Nanobody substitutions against an Hpt domain

The binder covers a mostly helical surface of an Hpt domain-containing protein from Caldithrix sp., where hydrophobic side chains lie beside a run of acidic ones. Every structure and outcome here is computed, and none is measured.

Target: METLRIDPKKIEELKELVDEDDPDFLIGLLEDYMDNSEENLKAIRYAIQAKDTVTVVTTAHSLKGASSNIGAVNMTELSGQLEHLGRGQTLEGAVELIDQLEGEFVEVKCELEKETARAGKV

Starting nanobody: QVQLQESGGGLVQAGGSLRLSCAASGNISGITYMGWYRQAPGKEREFVAGINSRNTYYADSVKGRFTISRDNAKNTVYLQMNSLKPEDTAVYYCAAFNLNTMKFYWGQGTQVTVSS

Residues are numbered sequentially along each chain, without an antibody numbering scheme. Each round alters the running best, initially the starting nanobody, and is compared with it. Substitutions are always in the binder.

Round 1. How does Asn55Arg change binding to the target? Prediction: it boosts binding. In CDR2, Asn55 hydrogen-bonds to the target's Glu31, and arginine turns that link into a salt bridge. A positive charge probably suits this acidic stretch better than a neutral amide. Arg55 joins the running best.

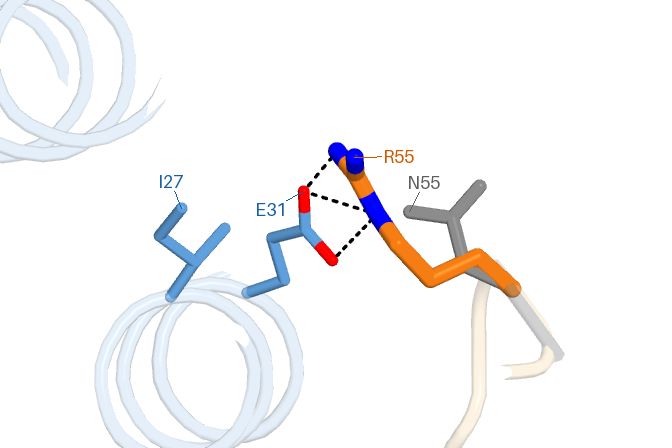
Asn55Arg beside target Ile27 and Glu31, with the old side chain gray, the new one orange and target residues blue. The close-ups each come from a single predicted structure, whose polar contacts are dashed; the text follows the consensus of the predictions, so the two can differ.

Round 2. Does Met102Leu reduce affinity for the target? Prediction: no, it leaves it about as is. This CDR3 residue trades contact with target Leu14 for Leu17 and still touches target Asn69. One hydrophobic contact seems to stand in for another. Met102 stays.

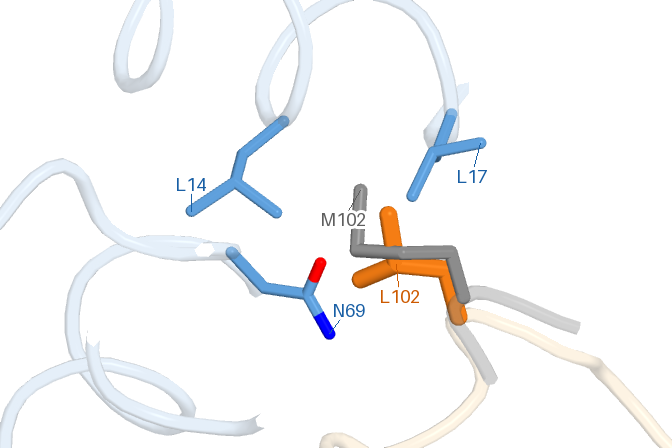
Met102Leu with target Leu14, Leu17 and Asn69.

Round 3. Does Tyr57Phe enhance binding? Prediction: no, binding is essentially unaltered. Without its hydroxyl, the CDR2 ring still rests against target Asp24 and also meets Ile27 and Gly28. Binder Asn100 gains a hydrogen bond to the backbone of target Ser62. These additions bring no clear advantage, and the running best is unchanged.

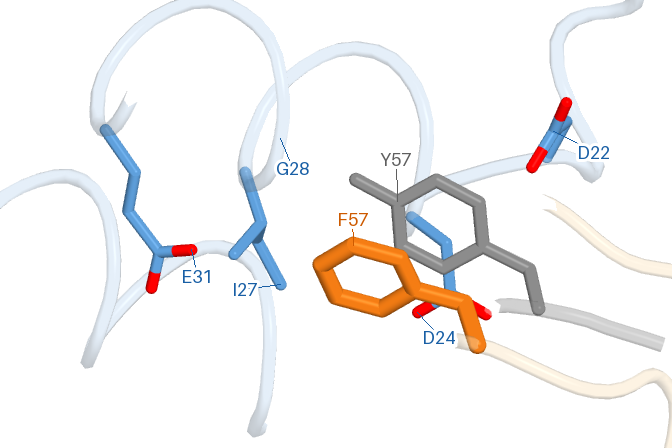
Tyr57Phe with target Asp24, Ile27 and Gly28.

Round 4. After Thr101Val, how well does the nanobody bind? Prediction: probably about as well as before. Both side chains only graze target Asn69, so exchanging a hydroxyl for a methyl at this CDR3 position likely matters little. Thr101 stays.

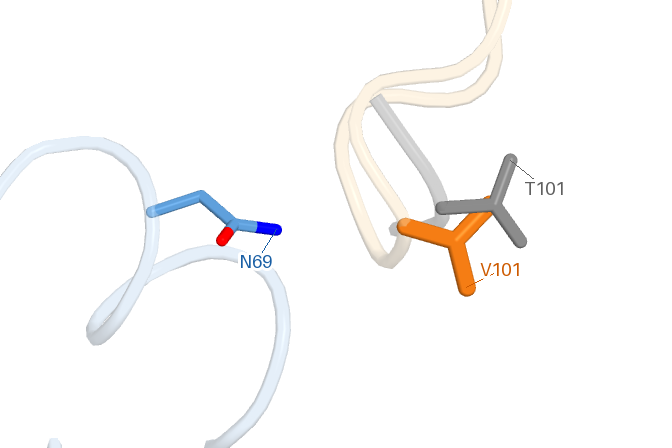
Thr101Val near target Asn69.

Round 5. Does Leu99Tyr compromise recognition of the target? Prediction: yes, recognition is compromised. In CDR3, Leu99 lies against target Tyr33 and Ala66, while its backbone hydrogen-bonds to Asn69. Tyrosine keeps the latter two contacts and adds a hydrogen bond to target Asn36, but loses target Tyr33. The site may favor a compact, nonpolar side chain. Leu99 stays.

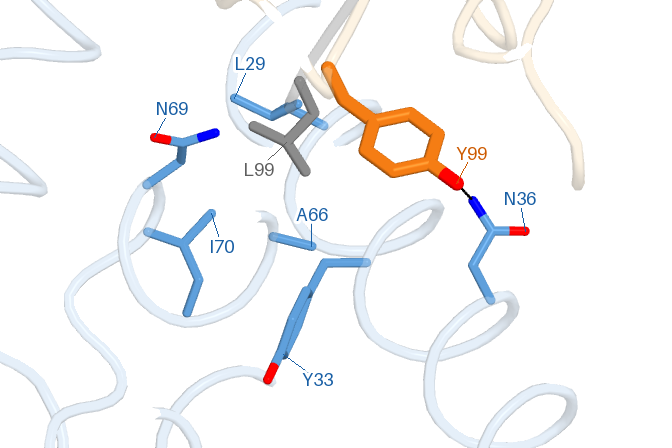
Leu99Tyr with target Tyr33, Asn36, Ala66 and Asn69.

Round 6. Is binding impaired by Phe97Trp? Prediction: yes, it is impaired. Either ring at this CDR3 position touches target Leu17, Phe25 and Leu29, so the contacts do not explain the loss. The larger indole may fit less comfortably. Phe97 stays.

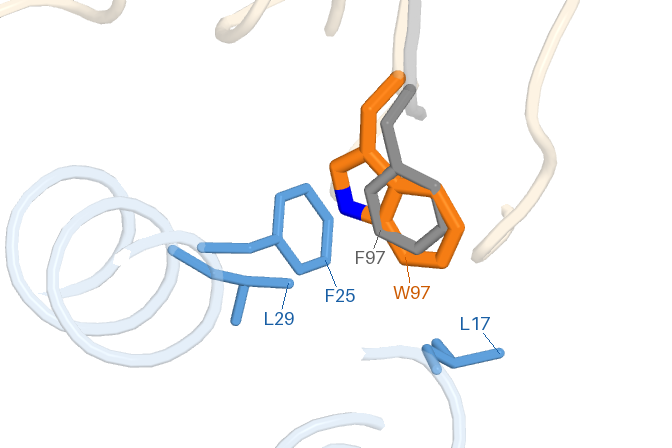
Phe97Trp with target Leu17, Phe25 and Leu29.

Round 7. What does Phe104Ser do to binding? Prediction: it erodes binding. Phe104 in CDR3 leans on target Phe25, whereas serine makes no consistent contact with the target. A small polar side chain probably leaves that hydrophobic surface less covered. The substitution is dropped.

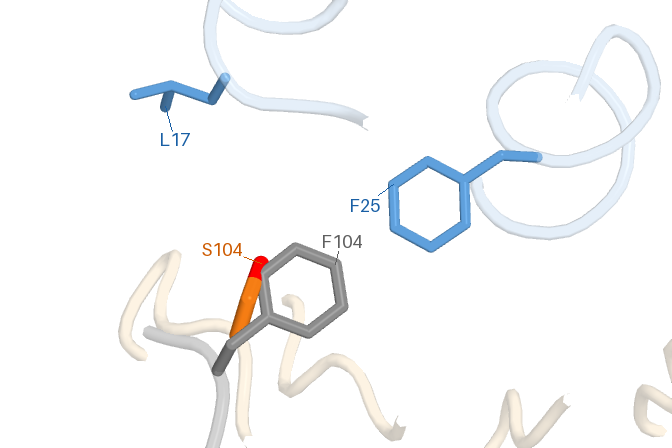
Phe104Ser with target Leu17 and Phe25.

Round 8. Do Tyr33Ala and Arg54Asp together reduce affinity? Prediction: yes, sharply. Beforehand, the binder's Tyr33 in CDR1 contacts target Phe25, and Arg54 in CDR2 lies along target Glu31 and forms a salt bridge with Asp35. The variant cannot be placed reliably on the target. Lost ring contact and repulsion between acids are both plausible causes, and this round cannot separate them. Neither substitution is kept.

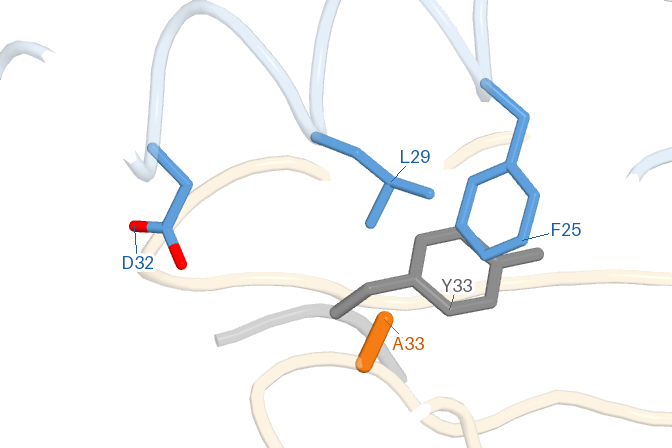
Tyr33Ala with target Phe25, Leu29 and Asp32.

Round 9. Does the variant with Ser53Arg and Tyr57Lys enhance binding? Prediction: no, it reduces binding. In CDR2, Ser53 hydrogen-bonds to target Asp32 and Asp35. Arginine gives up those bonds, instead touching Asp35, hydrogen-bonding to target Asn36 and forming a salt bridge with Glu39. Lys57 replaces ring contact with a salt bridge to target Asp24. The new charge pairs apparently fail to repay what is lost, though neither substitution can be singled out. Both are dropped.

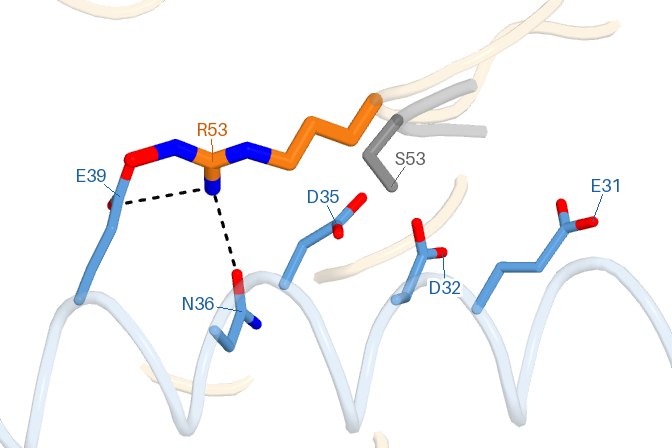
Ser53Arg with target Asp32, Asp35, Asn36 and Glu39.

Round 10. With Arg54Ala, how well does the nanobody bind? Prediction: probably less well than before. Alanine loses the salt bridge to target Asp35 and scarcely reaches either it or Glu31. This lone substitution suggests that arginine's length, charge or both matter here. Arg54 stays.

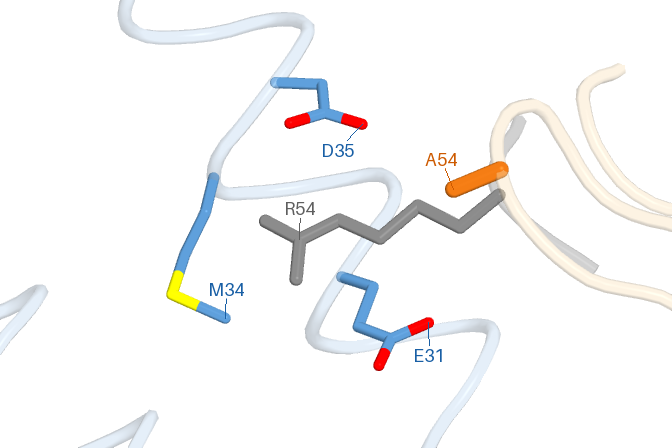
Arg54Ala with target Glu31 and Asp35.

Round 11. Do Tyr33Val and Phe104Trp compromise recognition? Prediction: no, recognition improves. Val33 keeps contact with target Phe25 and adds Leu29. Trp104 also keeps target Phe25, reaches Val18 and hydrogen-bonds to the backbone of Leu17, which a phenylalanine ring cannot do. Elsewhere, binder Asn100 gains a hydrogen bond to the target's Ser62 backbone, while binder Thr32 loses one to target Asp32. Fuller coverage of the hydrophobic patch may explain the gain, but the credit belongs to the pair. Both enter the running best.

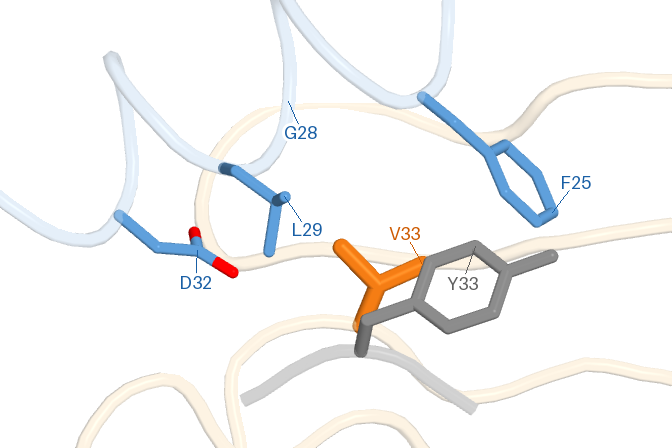
Tyr33Val with target Phe25 and Leu29.

Round 12. Is binding impaired by Leu99Arg? Prediction: yes, severely. In the running best, Leu99 nestles among target Leu14, Tyr33, Ala66 and Ile70. With arginine, no dependable arrangement of the complex emerges. Burying a long, charged side chain there is probably costly, consistent with the preference suggested by round 5. Leu99 stays.

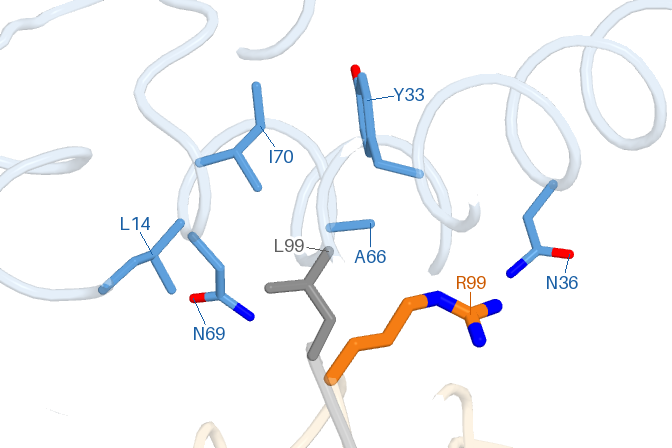
Leu99Arg with target Leu14, Tyr33, Ala66 and Ile70.

Round 13. How do Asn52Lys and Arg54Tyr change binding? Prediction: they erode it greatly. Asn52 in CDR2 sits against target Gly28 and Asp32, hydrogen-bonding to the Gly28 backbone and to Glu31. The variant has no trustworthy bound position, so its contacts are unknown. Lysine may be too long for that close approach, and tyrosine cannot replace Arg54's salt bridge to target Asp35; either could contribute. Both are dropped.

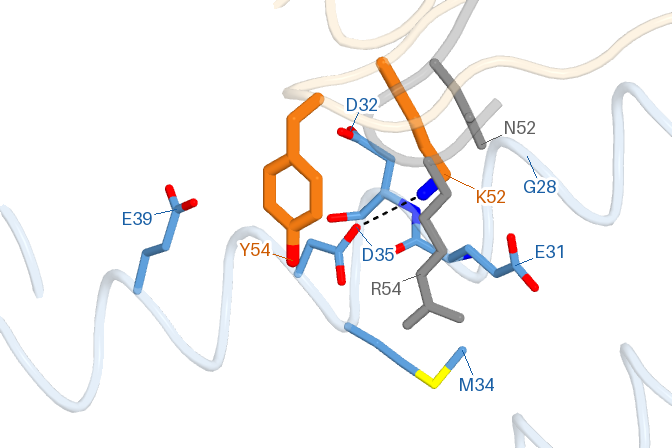
Asn52Lys and Arg54Tyr with target Gly28, Glu31, Asp32 and Asp35.

Round 14. Does Tyr57Ser reduce affinity? Prediction: no, it stays about the same. Serine still touches target Asp24. New hydrogen bonds link the binder's Val33 backbone to target Asp32, and binder Tyr37 to target Asp19. The ring appears dispensable, although those bonds might offset its loss. The running best is unchanged.

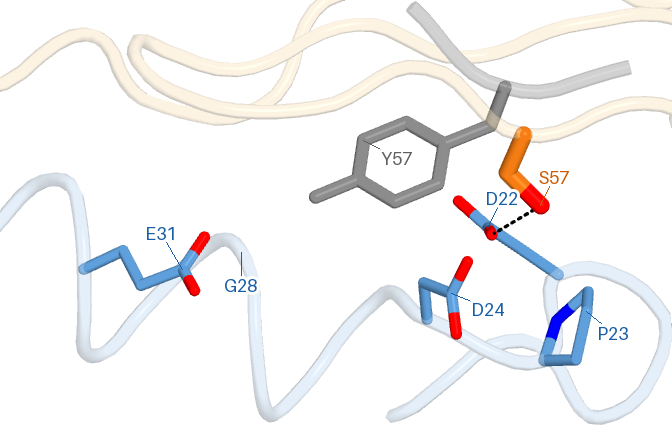
Tyr57Ser with target Asp22, Pro23 and Asp24.

Round 15. Do Phe97Tyr and Met102Arg enhance binding? Prediction: no, they reduce it. Tyr97 keeps contact with target Leu17 and Leu29 and adds Phe25. Arg102 still touches target Asn69 and forms a salt bridge with Glu13, but leaves Leu14 and Leu17. Binder Trp104 also loses its hydrogen bond to the target's Leu17 backbone. Added polarity on this hydrophobic patch is a likely cause, though the two effects are not separated. Neither substitution is kept.

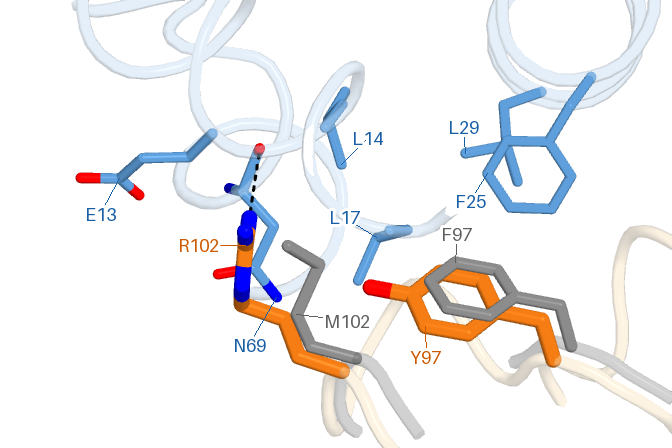
Phe97Tyr and Met102Arg with target Glu13, Leu14, Leu17, Phe25 and Leu29.

Round 16. After Arg54His, how well does the nanobody bind? Prediction: probably less well than before. Histidine touches target Glu31 and Asp35, but offers Asp35 a hydrogen bond in place of the salt bridge. Binder Asn100 also loses its bond to the target's Ser62 backbone. Since histidine is mostly uncharged, this and round 10 suggest that a positive charge matters here. Arg54 stays.

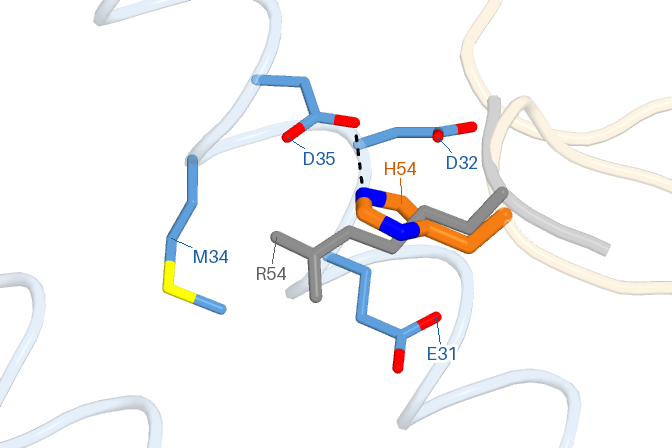
Arg54His with target Glu31 and Asp35.

Round 17. Does Tyr57Phe, applied to the current running best, compromise recognition? Prediction: no, recognition improves. The ring keeps target Asp24 and now meets Phe25. Binder Arg55 gains a salt bridge to target Asp24 and binder Phe97 reaches target Leu14, while binder Leu99 loses target Ala66. The same substitution makes little difference in round 3, so its benefit seems to depend on Val33, Trp104 or both. Phe57 is carried forward.

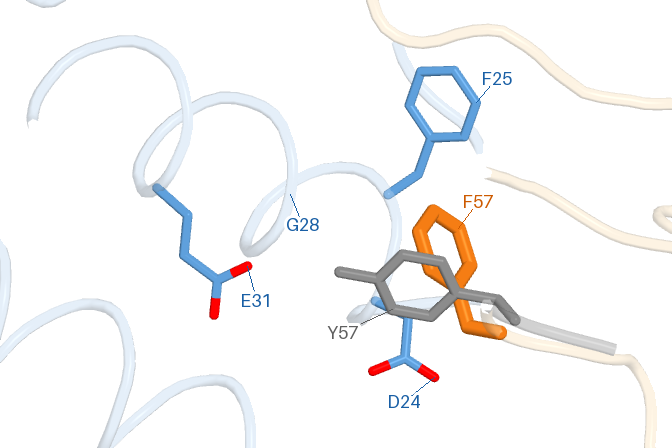
Tyr57Phe with target Asp24 and Phe25.

The best design overall carries Tyr33Val, Asn55Arg, Tyr57Phe and Phe104Trp. It is predicted to bind far better than the start, with a confidently modelled interface.

Final nanobody: QVQLQESGGGLVQAGGSLRLSCAASGNISGITVMGWYRQAPGKEREFVAGINSRRTFYADSVKGRFTISRDNAKNTVYLQMNSLKPEDTAVYYCAAFNLNTMKWYWGQGTQVTVSS

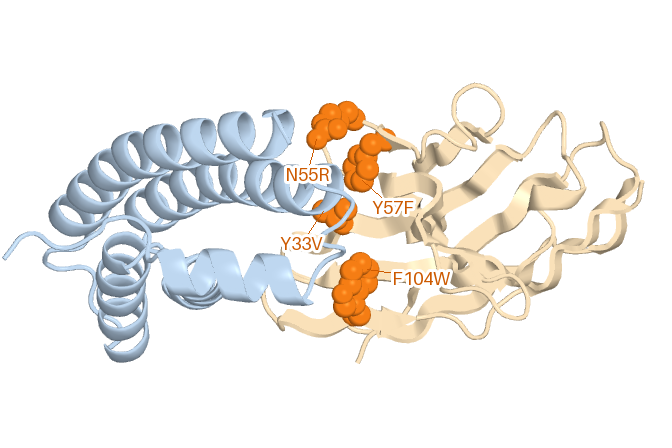
The final complex, with the target pale blue, the binder pale orange and side chains that differ from the start as orange spheres.

On the target's hydrophobic patch, formed by Leu14, Leu17, Val18, Phe25 and Leu29, the predictions favor largely nonpolar cover. That means phenylalanine at binder position 97, methionine or leucine at 102, and the pairing of Val33 with Trp104, alongside which Phe57 helps. Binder Leu99 suits the neighboring site by target Tyr33 and Ile70, with the backbone of binder residues 99 and 100 hydrogen-bonding to target Asn69.

Along the target's acidic stretch, the predictions favor arginines at binder positions 54 and 55, pairing with target Asp35 and with Glu31 and Asp24, respectively. They also favor keeping the short hydrogen-bonding side chains of binder Asn52 and Ser53, though these are only changed in pairs with other positions.

The predictions disfavor tryptophan at binder position 97, tyrosine or arginine at 99, serine at 104 and loss of the positive charge at 54. They also caution against adding salt bridges at the expense of close hydrogen bonds or hydrophobic contact.